Student: The target is bacterial integration host factor subunit beta: MSISKKELIRRIAQRNGQDTKVIETILDDTLEEIYQSLKAGESVNLRNFGTFYIKVYPTSAKFKFNPSQRLRKLFNWSSSYKGDI

The starting binder is a nanobody: QVQLQESGGGLVQAGGSLRLSCTTSGFTSNIIVVSWFRQAPGEEREFVGAIYTEDDSTYYADSVKGRFTISRDNAKNTFYLQMNSLKTEDTAVYYCAAIVWGSRGSDDLPLGFYWGQGTQVTVSS

Computed backbone of the complex, before any changes:
């Protein structure tokens, strides 16, 4: 079960009393900036959500996401959680 | 663009030593990792070892561990493969390769993969 980008935008627009077109522009620009940052080897740290980064190995690369403590609490995990997500 | 040029290959007797160089040019500040590979006739290209530019950590294939060492000289934009205790089965064309970050802007890929032309190493018994 997943929500679409359109539904996400609708919920945000409703919460803020804004035109969906305005929200779409901001969201698209946010995603583009994250993409451009990752392309240039920068991590993107969103406080209280997590960090996006690319891990490079000698023969490959993987997109990674390191969840914040707030996100880890969705699973009732401590800040010292030792497992991978 | 990153350009790679290997040098230092040649003929050496078993038990001998040889040092290969990989000279880099272009956008070298974006290099993440330099890796060495080798390919013998009729075989697939085989990973030899790698060095990360951020912290100089190194990794080696089991077949060369303890005999080969990777290092670099940042002032010369050059990476080295020191090969000691060479065996006839080390005979191959040796390649250096680099993985680099892309640039912000247009449709460039997040990572670039670049290969050198290769240098022949022949180990005689």
């Amino acid at each position: 079960m997943s929500i679409s980008k359109k539904e996400l935008i609708r919920r945000i627009a409703q919460r803020n009393g804004q035109d969906t077109k305005v929200i779409e522009t901001i969201l698209d620009d946010t995603l583009e900036e994250i993409y451009q940052s990752l392309k240039a080897g920068e991590s993107v740290n969103l406080r209280n959500f997590g960090t996006f980064y690319i891990k490079v190995y000698p023969t490959s690369a993987k997109f990674k996401f390191n969840p914040s403590q707030r996100l880890r609490k969705l699973f009732n995990w401590s800040s010292s959680y030792k497992g991978d997500i | 663009q990153v350009q790679l040029q290997e040098s230092g290959g040649g003929l050496v007797q078993a038990g001998g030593s040889l040092r290969l160089s990989c000279t880099t040019s272009g956008f070298t500040s974006n290099i993440i990792v330099v890796s060495w590979f080798r390919q013998a006739p009729g075989e697939e290209r085989e990973f030899v070892g790698a060095i990360y530019t951020e912290d100089d950590s190194t990794y080696y294939a089991d077949s060369v561990k303890g005999r080969f060492t990777i290092s670099r000289d940042n002032a010369k934009n050059t990476f080295y493969l020191q090969m000691n205790s060479l065996k006839t089965e080390d005979t191959a064309v040796y390649y250096c390769a680099a993985i680099v970050w892309g640039s912000r802007g247009s449709d460039d890929l997040p990572l670039g993969f670049y290969w050198g032309q290769g240098t022949q190493v022949t180990v005689s018994s």

Where do they meet?

Tutor: The binder's CDR3 loop lies against a target helix carrying E33, Q36, S37, K39 and A40, and reaches G41, E42 and the strand residues I54 and V56. CDR1, CDR2 and the framework gather around target V56 and the loop residues P58 and T59. Numbering is sequential along each chain, with no antibody scheme. Every structure and outcome here is computed rather than measured, each effect coming from a comparison of predicted interfaces.

Student: The first step is D108I, in CDR3. Is this variant predicted to be the better binder?

Tutor: No, it is predicted to be comparable. D108 hydrogen-bonds through its backbone to target K39, while isoleucine finds no steady partner. Binder P110 also leaves K39, and binder I99 picks up target S60. The start remains the current lead.

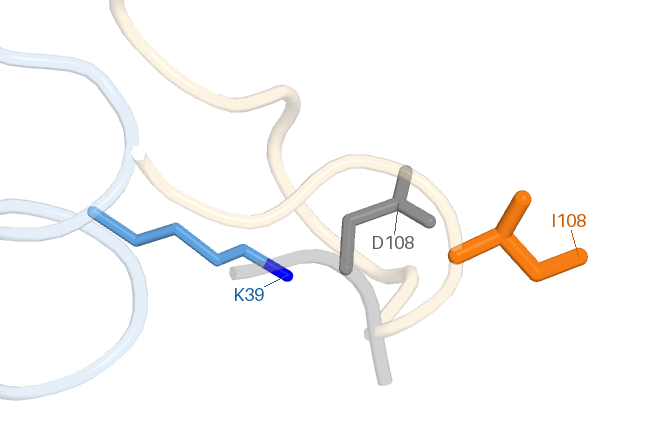
D108I beside target K39, with the old side chain gray, the new one orange and the target blue. Only one of the repeated predictions is pictured each time, with dashes for its possible hydrogen bonds; the text goes by what most predictions agree on, which may be fewer bonds.

Student: Will I99T, also in CDR3, let the binder engage the target more strongly?

Tutor: No, about as strongly in the model, so it is not kept. Threonine rests against target V56 as isoleucine does. Binder D108 and P110 lose touch with target K39, which suggests those contacts are dispensable.

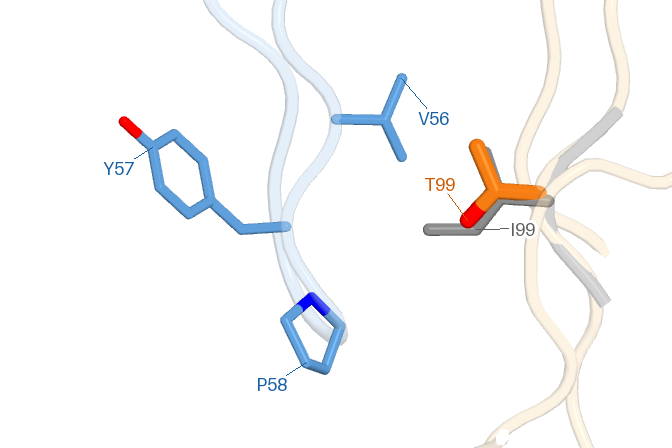
I99T with target V56, Y57 and P58.

Student: Does the CDR3 variant W101R retain less affinity than the current lead?

Tutor: Yes, it is predicted to retain less. The tryptophan spans target A40, G41, I54 and V56, whereas the arginine variant cannot be placed reliably. A charged group probably suits this nonpolar patch less than a broad ring does.

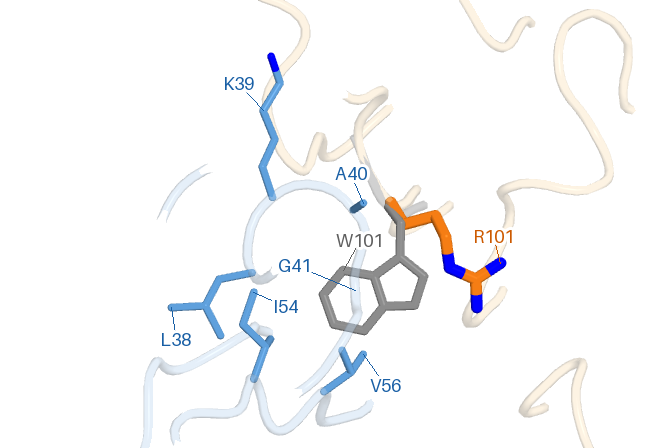
W101R among target A40, G41, I54 and V56.

Student: What does S35F, in CDR1, do to the interaction?

Tutor: It loosens the predicted interaction. Serine hydrogen-bonds to the backbone of target P58. The variant's pose is uncertain, but phenylalanine lacks the hydroxyl and may be too bulky.

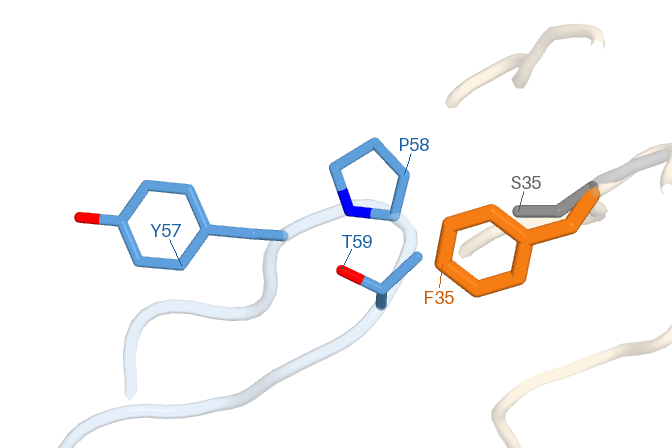
S35F laid onto the earlier design's pose, with target Y57, P58 and T59.

Student: Is S35L predicted to bind better than the current lead?

Tutor: No, worse, again without a dependable pose. Both replacements are larger than serine and cannot make its side-chain bond to target P58, so a small polar residue seems preferred.

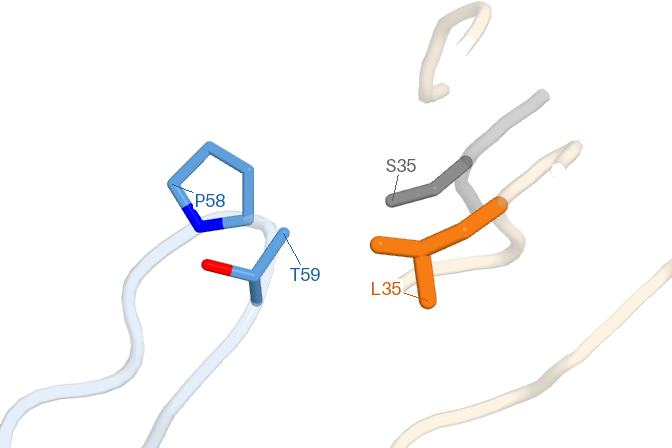
S35L beside target P58 and T59.

Student: Will S103P, in CDR3, strengthen engagement?

Tutor: No, weaker binding is expected. The S103 backbone hydrogen-bonds to target K39, and the variant's contacts are unresolved. Proline restricts the backbone and removes its amide hydrogen, either of which could disturb the loop.

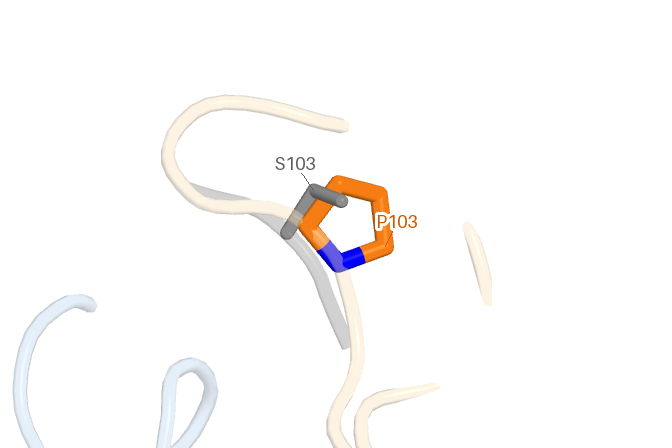
Close-up of S103P in the binder.

Student: Does R104N, next along the loop, leave less affinity?

Tutor: Yes, predicted affinity falls. Arginine forms salt bridges with target E33 and E42, hydrogen-bonds to S37 and lies against Q36 and A40. Asparagine is presumably too short to span them, though no trustworthy pose confirms that.

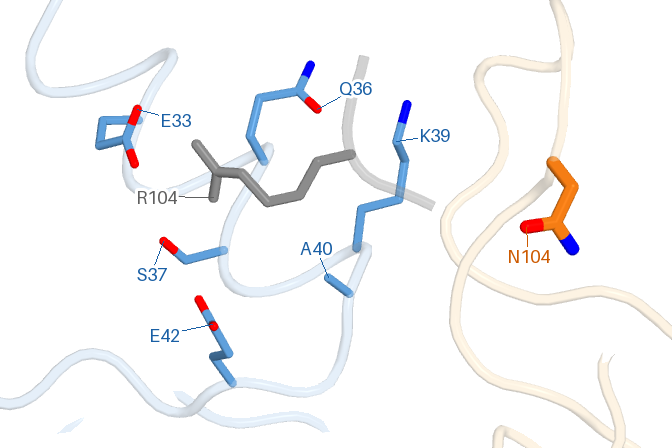
R104N laid onto the earlier design's pose, with target E33, Q36, S37 and E42.

Student: Tell me what D108Y and P110I do together.

Tutor: They loosen the modelled interaction. Both original CDR3 residues touch target K39, and the variant has no clear placement. D108I is tolerated, but tyrosine is a different residue, so neither mutation can be singled out.

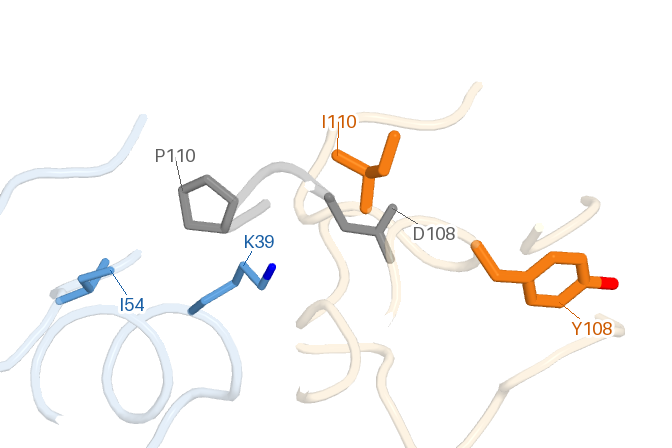
D108Y and P110I laid onto the earlier design's pose, with target K39 and I54.

Student: Is I99R with S103L predicted to be the better binder?

Tutor: Yes, it is predicted better and becomes the current lead. R99 keeps the contact with target V56 and extends to A61, while L103 preserves the backbone bond to K39. Binder F47 gains target T59, and binder D108 and P110 let go of K39. Longer reach at 99 may help, but this step cannot separate the mutations.

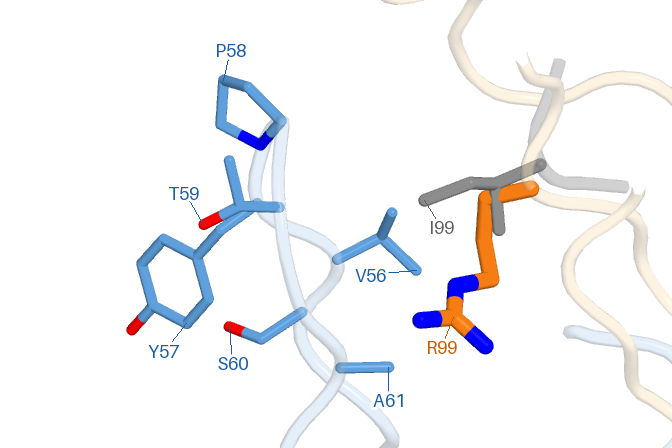
I99R with target V56, S60 and A61.

Student: On this new lead, will W101R give stronger engagement?

Tutor: No, the computed binding is far weaker. Tryptophan's packing across target A40, G41, I54 and V56 gives way to an uncertain pose. Losses in both backgrounds suggest this patch needs a large hydrophobic partner.

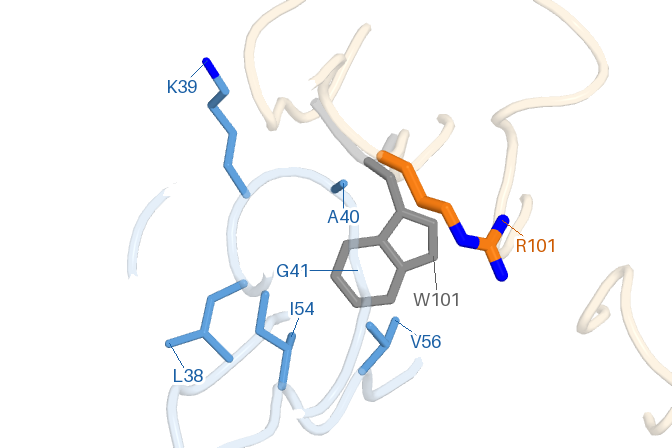
W101R with target A40, G41, I54 and V56.

Student: Does the CDR3 pair G102W and S106E retain less affinity than the current lead?

Tutor: Yes, far less, by prediction. G102 and S106 both hydrogen-bond through their backbones to target K39, and the model cannot settle where the variant sits. Added bulk or charge may distort the loop, with either mutation possibly responsible.

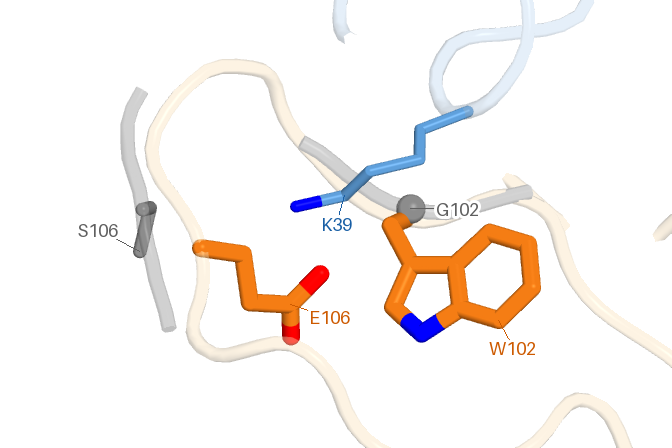
G102W and S106E around target K39.

Student: What does Y52F, in CDR2, do to the interaction?

Tutor: It tightens the predicted interaction and is carried forward. In the current lead, Y52 hydrogen-bonds to the backbone of target V56 and touches P58. Phenylalanine gives up that bond but packs against V56, Y57 and P58, so the ring may sit better without its hydroxyl. Binder D107 also gains a salt bridge with target K39.

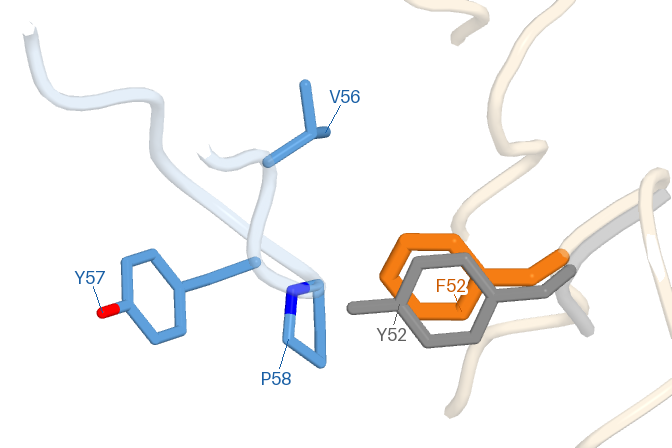
Y52F with target V56, Y57 and P58.

Student: Is I32L, in CDR1, predicted to improve binding?

Tutor: No, it is predicted worse. Both isomers touch target V56, so the contacts do not explain the difference.

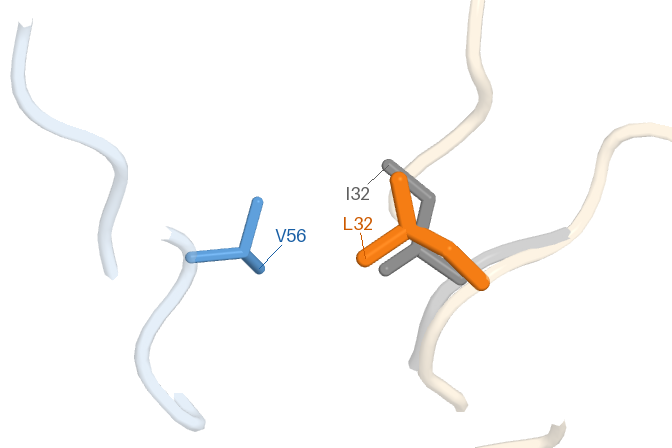
I32L beside target V56.

Student: Will G102I alone let the binder engage more strongly?

Tutor: No, far less strongly in the model. The backbone bond to target K39 survives, isoleucine adds packing there, and binder R99 gains a hydrogen bond to the backbone of target T59. However, binder L103 loses its hydrogen bond to K39, and D107 its salt bridge. Glycine probably leaves the loop room to close around that lysine, which also fits the G102W pair.

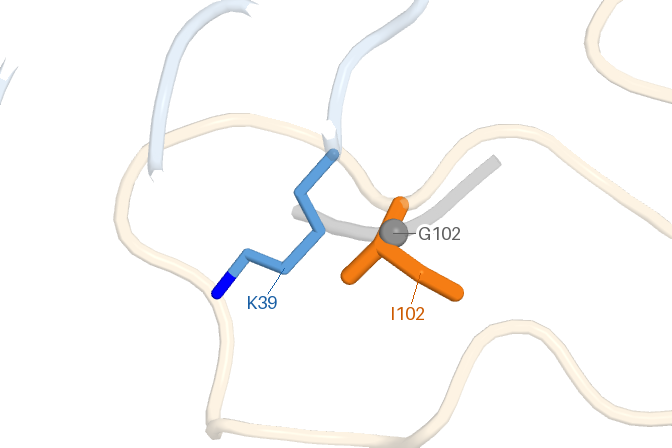
G102I beside target K39.

Student: Does R99F retain less affinity than the current lead?

Tutor: No, it is predicted to hold more and takes over as the current lead. Arginine touches target V56, S60 and A61. Phenylalanine keeps V56 and A61, while binder F113 takes up S60. That suggests this position rewards reach and packing, with no need for a charge.

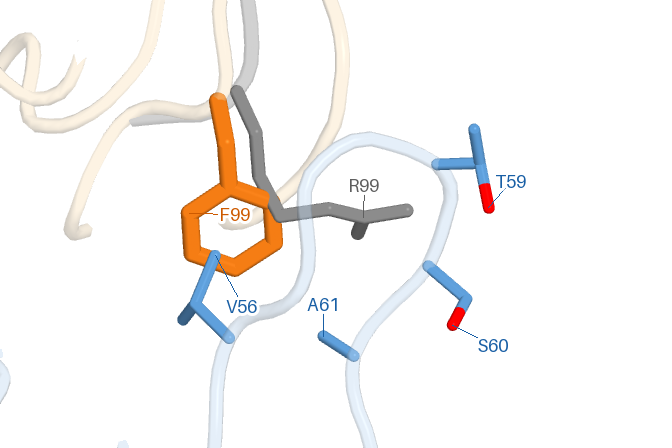
R99F with target V56, T59, S60 and A61.

Student: Say what R104Q does to the interaction.

Tutor: It is expected to loosen it. Glutamine still lies against target Q36 and A40 and hydrogen-bonds to E42, but the salt bridges to E33 and E42 and the bond to S37 disappear. As with asparagine, a neutral amide seems a poor substitute here.

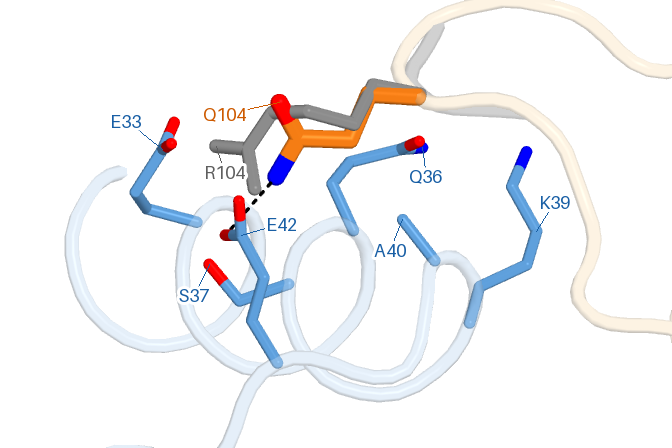
R104Q with target E33, Q36, S37, A40 and E42.

Student: Is R104Y with G105D predicted to be the better binder?

Tutor: No, it is predicted comparable, so the current lead stays. Tyrosine lacks arginine's salt bridges but hydrogen-bonds to target E33 and rests on Q36. D105 keeps glycine's backbone bond to Q36. A positive charge at 104 thus appears replaceable in this pairing, though each mutation's share is unknown.

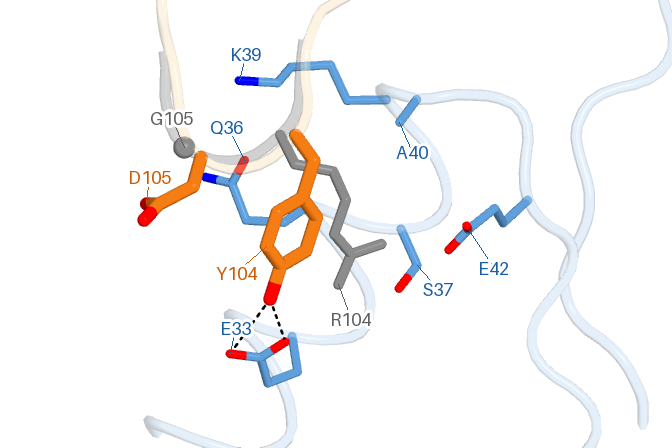
R104Y and G105D with target E33, Q36 and E42.

Student: Which design ranks highest overall?

Tutor: The one carrying Y52F, I99F and S103L relative to the start. It is predicted to bind far better than the start, with moderate confidence in its modelled interface.

Its sequence is: QVQLQESGGGLVQAGGSLRLSCTTSGFTSNIIVVSWFRQAPGEEREFVGAIFTEDDSTYYADSVKGRFTISRDNAKNTFYLQMNSLKTEDTAVYYCAAFVWGLRGSDDLPLGFYWGQGTQVTVSS

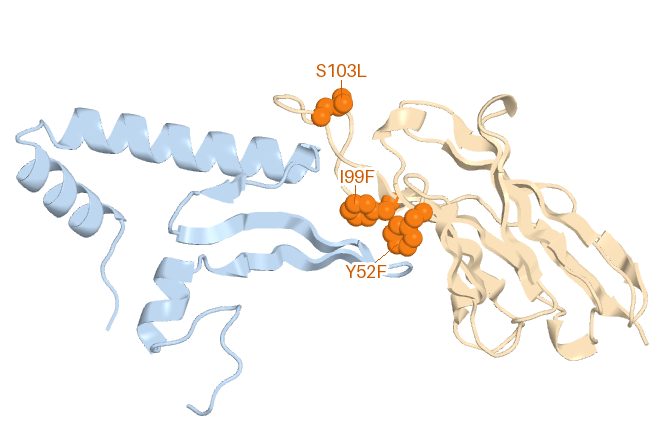
The whole final complex, with the target pale blue, the binder pale orange and side chains that differ from the start as orange spheres.

Student: So what does this target want from a binder?

Tutor: The predictions favor aromatic packing around target V56. Binder F52 covers V56 through P58, F99 spans V56 and A61, and W101 reaches across A40, G41, I54 and V56. Nearby, they prefer isoleucine to leucine at binder position 32, and a small hydrogen-bonding serine at 35.

They also favor a CDR3 that surrounds target K39 with backbone bonds from G102, L103 and S106, plus a salt bridge from D107. Glycine is preferred at 102, while serine and leucine both keep the bond at 103. Binder R104 complements target E33 and E42, although tyrosine paired with D105 does about as well.

The predictions argue against bulky residues at binder positions 35 and 102, arginine at 101, proline at 103, asparagine or glutamine at 104, and D108Y combined with P110I.